# A nanobody against the helical face of Cas2

This site posed a mixed chemical problem: leucines and phenylalanines lay among lysines, arginines and a histidine, so a binder had to cover greasy surface while accommodating charged and polar neighbours. The target was the CRISPR-associated endonuclease Cas2 from a Micrarchaeota archaeon. All structures and outcomes here were computed, and none was checked by experiment.

Target sequence: MQILYLYDIKARNKREFNRVKRSFYYHLNKLALKRSSFRTKSALLIDGTKEQLLDAFFKRFGNKVEVYKVVAKSVEMF

Starting nanobody: QVQLAETGGGLVQPGGARTLSCAASESDFLILRAGWYRQAPGKPRELVAEITIDGNTKYGDSLKGRFTISRDNAANTVNLQMNNLAPEDTALYYCNAYILEEGDGENYWGQGTQVTVSS

The two are predicted to dock like this:
């Protein structure tokens, strides 16, 4: 089972956007996810065993980061 | 503000065992990294064990595999199992955690719990 997280940083202005972006990626890097998990800008493909971890992580950003979570049987790349 | 509470210290006989536990005051936090440090009188504080959110562990060189760090995500606690304790393990044991809250992270230190191994 694979989970695709699509996320978008929400901010009122450019200064807030940059601050949220820096904190978000700084802390995302601390999760030590495999490089292959990072598919495109703002997309993470995660093994189902890390679902609880990523859910908890995104929850810490509240309304500063909009997240869509897609539970998939399989994912193919062309 | 998050507070870290250490439990499990006390007096123990040589060869004995102890489990130290570190709990955050709230359950709405994500501990990205946590560890145990110790300081004996007249000595610098040293790393005992560290665990990251991805499960990687690191231990101080002097422990000879006697200590095990683990985390319980449901209880939001970080535990240190100490086995075959010896007088040189007598120290004040501190919990340290890097906690992500409200889109930012901070380091927190506990007040410490004393472990005394009597010879």
């Amino acid at each position: 089972m694979q989970i695709l997280y699509l996320y978008d940083i929400k901010a009122r202005n450019k200064r807030e956007f940059n601050r949220v972006k820096r904190s978000f990626y700084y802390h995302l890097n601390k999760l030590a996810l495999k490089r292959s998990s990072f598919r495109t800008k703002s997309a993470l493909l995660i093994d189902g065993t890390k679902e609880q971890l990523l859910d908890a992580f995104f929850k810490r950003f509240g309304n500063k980061v909009e997240v869509y979570k897609v539970v998939a049987k399989s994912v193919e790349m062309f | 503000q998050v507070q870290l509470a250490e439990t499990g210290g006390g007096l123990v006989q040589p060869g004995g065992a102890r489990t130290l536990s570190c709990a955050a005051s709230e359950s709405d936090f994500l501990i990205l990294r946590a560890g145990w440090y110790r300081q004996a009188p007249g000595k610098p504080r040293e790393l005992v064990a560290e665990i990251t959110i991805d499960g990687n562990t690191k231990y101080g060189d002097s422990l000879k595999g006697r200590f095990t760090i683990s985390r319980d995500n449901a209880a939001n606690t970080v535990n240190l199992q100490m086995n075959n304790l010896a007088p040189e393990d007598t120290a004040l044991y501190y919990c340290n955690a890097y906690i992500l809250e409200e889109g930012d992270g901070e380091n927190y230190w506990g007040q410490g719990t004393q472990v005394t191994v009597s010879s």

Numbering is sequential along each chain and follows no antibody scheme. Mutations were all in the binder, and each trial was built on the baseline, the best design up to that point.

## CDR1 and CDR2

On this prediction, D28Y with L32N would make binding weaker. In CDR1, D28 had made a backbone hydrogen bond to target R60, and L32 had rested against target H27 and K30. The variant could not be placed reliably. Losing the leucine's nonpolar contact may have mattered, but the two mutations were not separated.

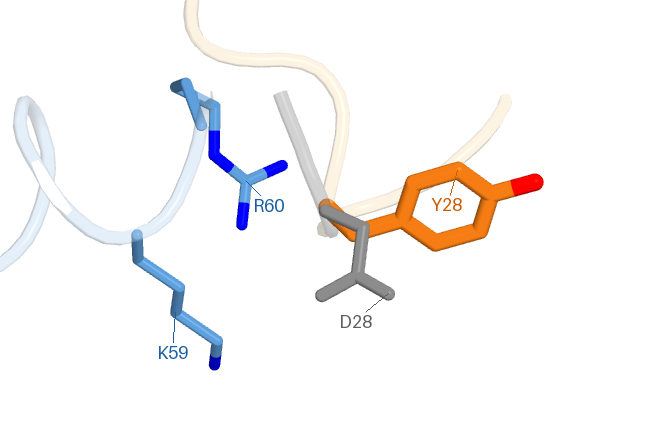
D28Y near target K59 and R60, overlaid on the earlier pose; close-ups show old side chains in gray, new ones in orange and target residues in blue. The close-ups each come from a single predicted structure, whose polar contacts are dashed; the description keeps to bonds found in a majority of the models.

D54N left the predicted hold on the target looser than the baseline's. This CDR2 aspartate had only grazed target L31 and A32, yet the neutral amide gave no dependable binding geometry. So faint a contact did not explain the loss.

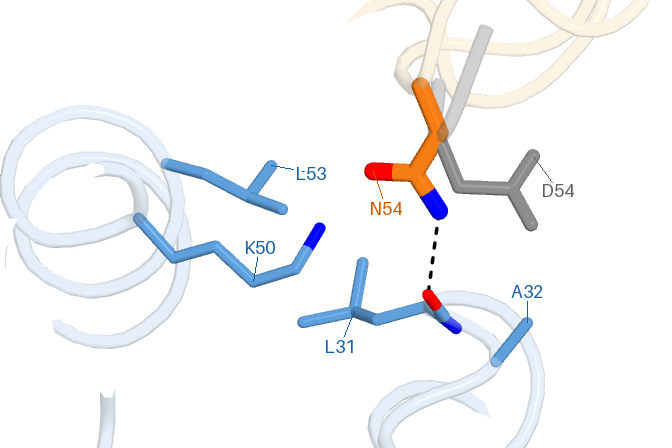
D54N beside target L31, A32, K50 and L53.

## CDR3 and its neighbouring loops

The form carrying D54E, Y98R, L100W and G105R was predicted to grip less tightly. Besides the marginal D54, it altered much of CDR3: Y98 had hydrogen-bonded to and leaned on target H27, the G105 backbone had bonded to that same histidine, and L100 had nestled among target H27, F57, R60 and F61. No clear pose emerged. Added positive charge on a basic face and a bulky tryptophan were both plausible causes.

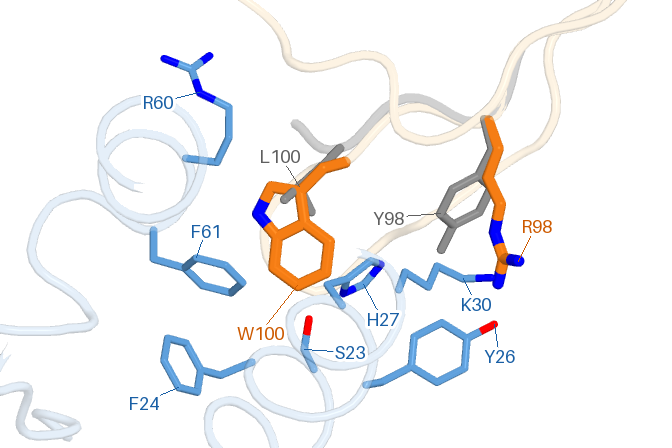
L100W and Y98R overlaid on the earlier pose, near target H27, K30, R60 and F61.

By the computation, I53V, D54N, G103E and D104E together would make binding stronger, and they entered the baseline. In CDR3, E103 kept the glycine's backbone hydrogen bonds to target S23 and R60, while adding salt bridges to target R19 and K64 and contact with F61 and K64. E104 formed a salt bridge with target R19, where the shorter aspartate had merely brushed S23 and H27. Binder D28 also gained a salt bridge to target R60.

In CDR2, V53 preserved the isoleucine's contacts with target L31 and L53, and N54 hydrogen-bonded to the backbone of target L31. Long acidic side chains reaching basic residues offered an attractive explanation, though no mutation could be credited individually. D54N had been unfavorable alone, so its effect either depended on context or was outweighed.

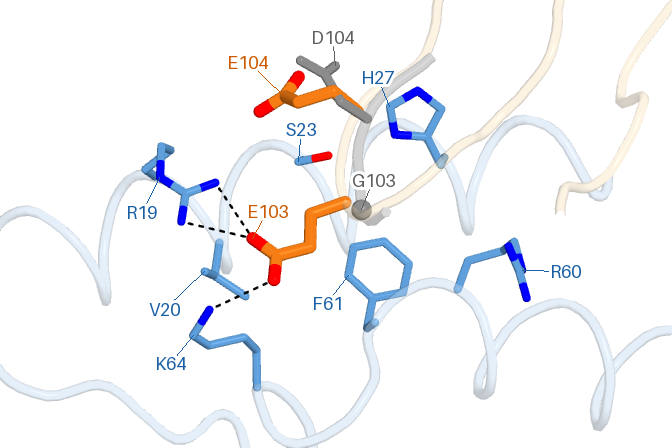
G103E and D104E with target R19, S23, R60, F61 and K64.

F29L, V53I, Y98D and E103P left the modelled hold far looser, with no trustworthy placement. F29 had only skimmed target R60, and isoleucine had already been accommodated at binder position 53, so suspicion fell on CDR3. Aspartate removed the ring that lay against target H27, while proline has neither a charge for salt bridges nor a backbone NH to donate.

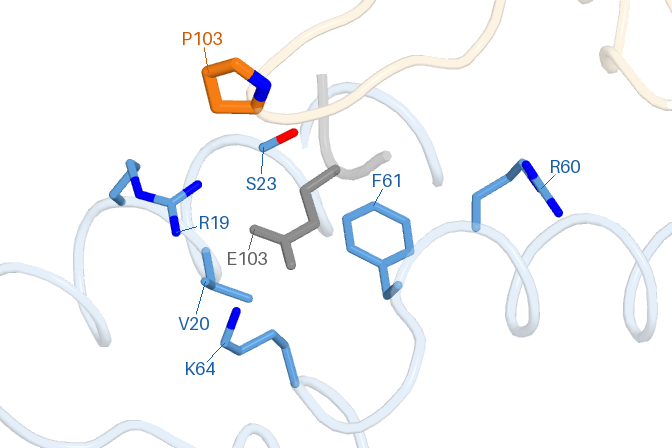
E103P overlaid on the earlier pose, among target R19, S23, R60, F61 and K64.

The L100H form was expected to grip far less tightly. The leucine had sat against target H27, F57, R60 and F61, and without it the complex was poorly defined. This single change suggested that a flat, polar ring was a poor match for the largely nonpolar patch.

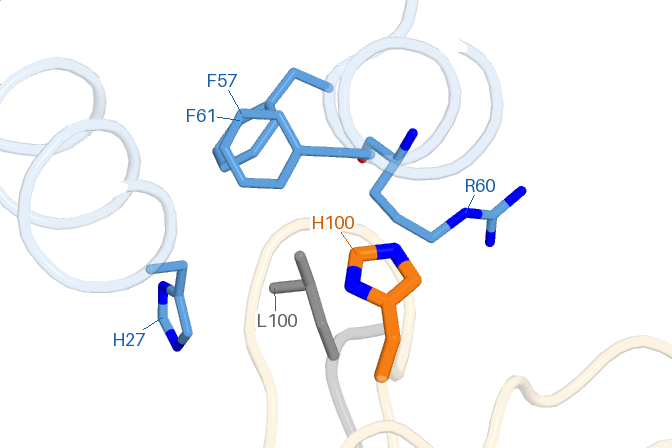
L100H overlaid on the earlier pose, facing target H27, F57, R60 and F61.

On this prediction, F29I, T52L, Y98D and E103P would make binding much weaker. F29 had been peripheral, and CDR2's T52 had no steady partner. The pose was again unresolved. The recurrence of Y98D and E103P pointed toward the contacts with target H27 and the basic residues, without showing which loss mattered more.

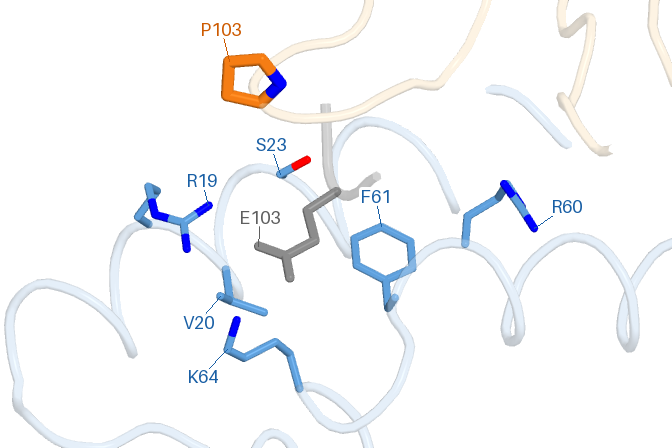
E103P overlaid on the earlier pose, with target R19, V20, S23, R60, F61 and K64.

## Around target R60

L30M left the computed hold far looser. This CDR1 leucine had lain against target A56, F57 and R60, and the methionine variant found no convincing orientation. Since both residues are hydrophobic, leucine's branched shape probably fitted where a longer, more flexible chain did not.

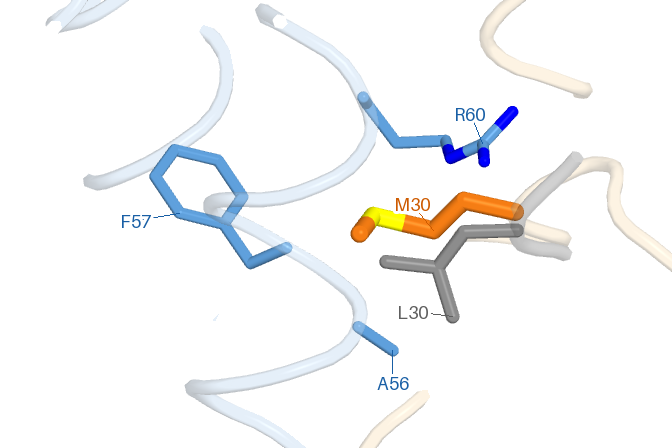
L30M overlaid on the earlier pose, beside target A56, F57 and R60.

The form with F29A and E102N was predicted to grip more tightly and became the baseline. A29 gave up the phenylalanine's faint contact with target R60. E102 had begun with a backbone hydrogen bond to target K64, but by now only grazed R60, as did N102. Binder Y98 gained contact with target K30, so the benefit may have come indirectly, through how the loops settled.

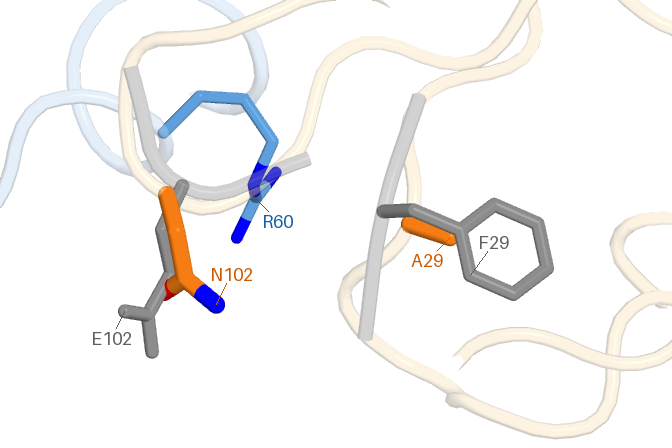
E102N and F29A near target R60.

According to the model, A29I would make binding stronger, and it was carried forward. The isoleucine only brushed target R60, but neighbouring binder L30 extended its contacts to target L53. A branched side chain here may have helped position CDR1. F29I had appeared in an unfavorable combination earlier, a reminder that a group's outcome need not apply to each member.

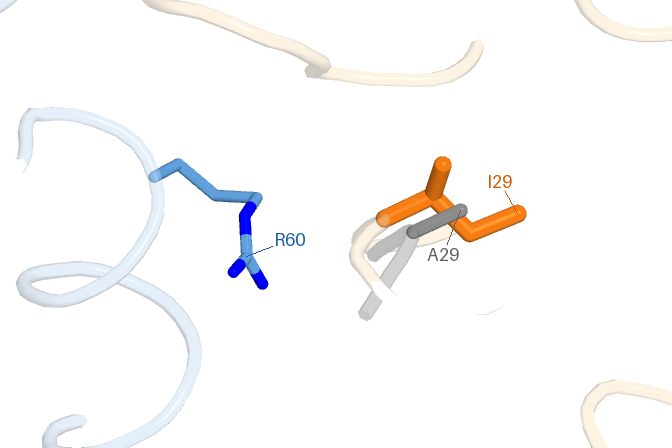
A29I next to target R60.

## CDR3 and the hydrophobic contacts flanking it

E106N left the predicted hold about as it was, and the baseline stayed unchanged. Neither side chain at this CDR3 position had a steady target partner, consistent with the charge mattering little there.

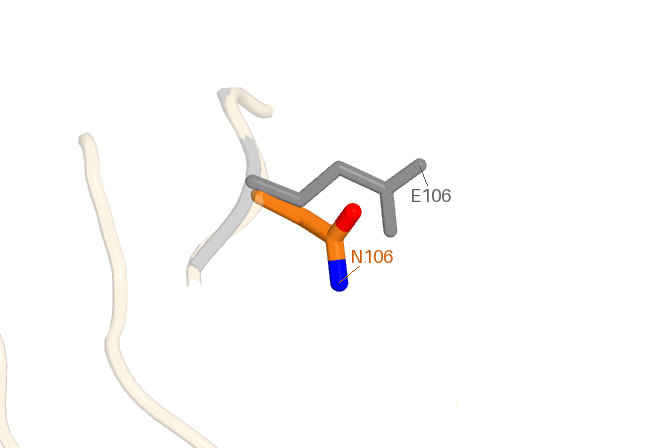
E106N, with no target residue close enough to be drawn.

The form carrying L30I, V53T, E101Q and E103D was computed to grip far less tightly, and its placement was uncertain. V53 and E101 had only light contacts. However, L30I moved the branch point of a side chain lying on target L53, A56, F57 and R60, and E103D shortened the reach toward target R19 and K64. Either could have hurt, although each looked conservative.

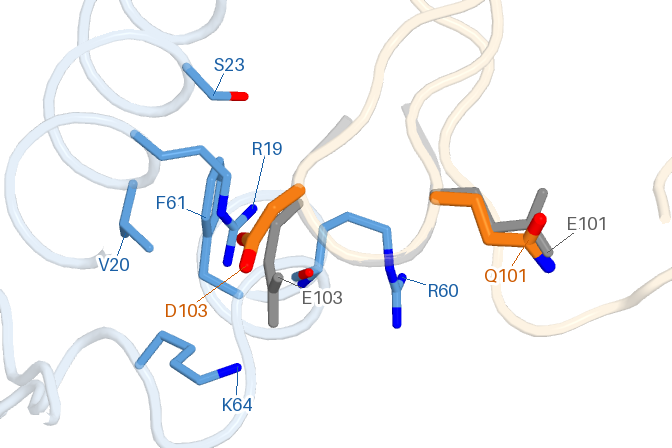
E103D and E101Q overlaid on the earlier pose, near target R19, R60, F61 and K64.

On this prediction, Y98H would make binding much weaker. The tyrosine had hydrogen-bonded to target H27 and pressed against it, whereas histidine made only glancing contact with target Y26 and H27. The smaller ring apparently could not reproduce the tyrosine's reach or surface.

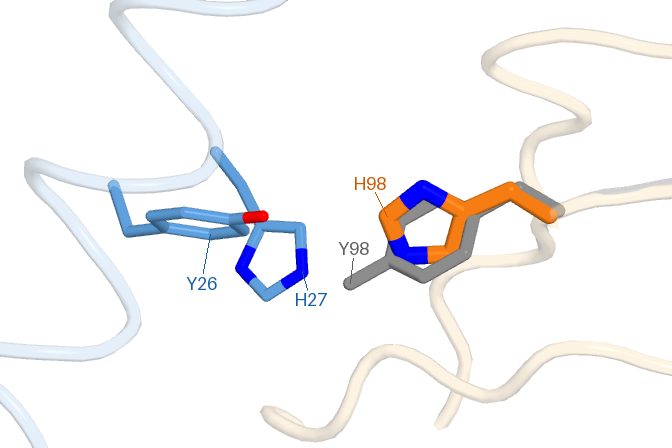
Y98H beside target Y26 and H27.

L32I with L100V left the modelled hold far looser, without a credible pose. L32 had rested on target H27, and L100 on H27, F57, R60 and F61. Both replacements branch closer to the backbone, and valine is shorter, so poorer fit was a likely cause, though the blame could not be divided.

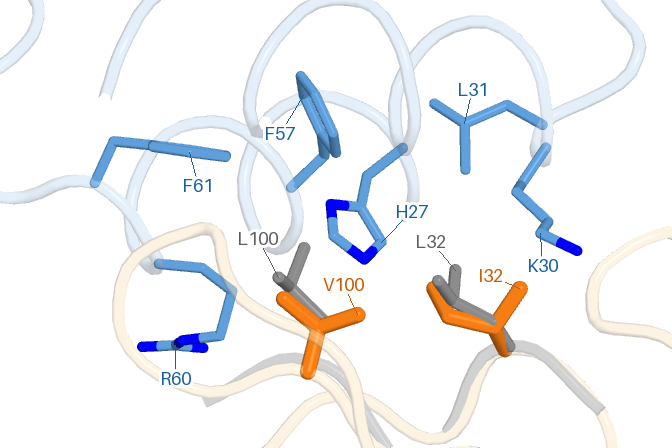
L100V and L32I overlaid on the earlier pose, around target H27, F57, R60 and F61.

The E101K form was expected to grip more tightly, and it became the baseline. Glutamate and lysine at this CDR3 position both only skimmed target R60. The contacts did not explain the gain, which ran against simple charge matching.

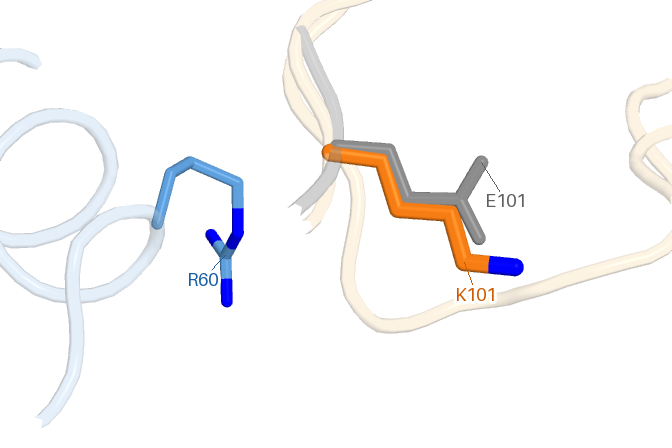
E101K near target R60.

By the computation, L32Q would make binding weaker, so the leucine stayed. Glutamine still lay against target H27, but binder L30 lost contact with target A56. The polar replacement may have shifted CDR1 slightly, disturbing a contact elsewhere while preserving its own.

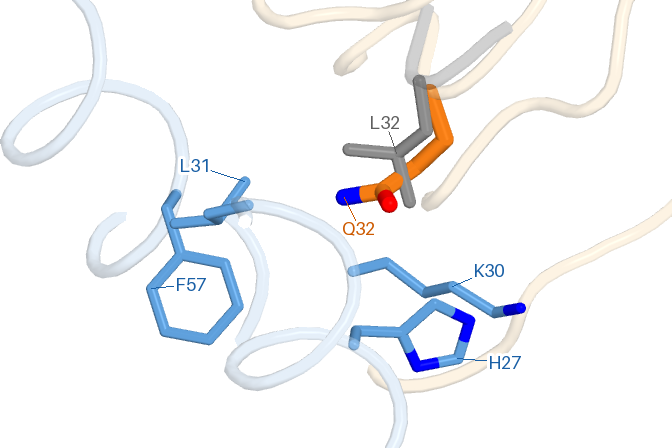
L32Q among target H27, K30, L31 and F57.

## What the target asked of a binder

The best design overall carried F29I, I53V, D54N, E101K, E102N, G103E and D104E. It was predicted to bind far better than the start, with moderate confidence in the modelled interface.

Final nanobody: QVQLAETGGGLVQPGGARTLSCAASESDILILRAGWYRQAPGKPRELVAEITVNGNTKYGDSLKGRFTISRDNAANTVNLQMNNLAPEDTALYYCNAYILKNEEGENYWGQGTQVTVSS

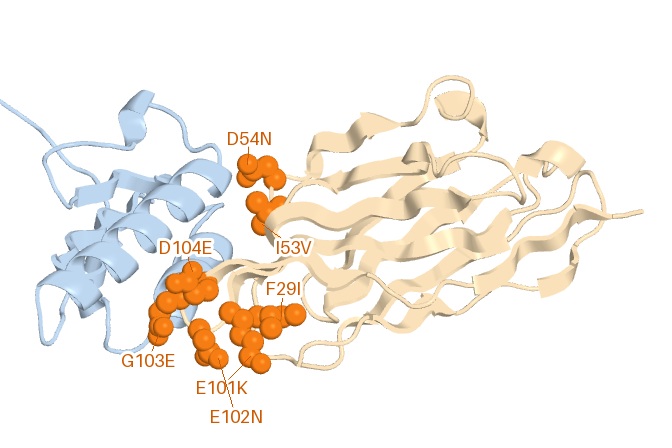
The final complex, with the target in pale blue, the binder in pale orange and side chains that differ from the start as orange spheres.

The predictions favored a precisely shaped hydrophobic centre: binder L30 on target L53, A56, F57 and R60, and binder L100 on target H27, F57, R60 and F61. Around target H27 they favored leucine at binder position 32 and a hydrogen-bonding tyrosine at 98, which also reached target K30. Isoleucine was preferred to alanine at binder position 29, probably as a support.

At the edges, the favored design paired binder E103 with target K64 and binder E104 with target R19, although neither was tested alone. The final model no longer showed the E103–R19 or D28–R60 salt bridges, but it kept backbone hydrogen bonds from binder E103 to target S23 and R60, and from binder D28 to R60. Binder V53 and N54 met target L31 through nonpolar contact and a hydrogen bond to its backbone.

The predictions argued against methionine at binder position 30, glutamine at 32, and histidine at 98 or 100. Proline and aspartate at 103 were suspect, but appeared only in combinations. Acidic residues were not uniformly helpful on this basic face: they seemed useful where they reached a partner, while lysine was favored over glutamate at the peripheral binder position 101.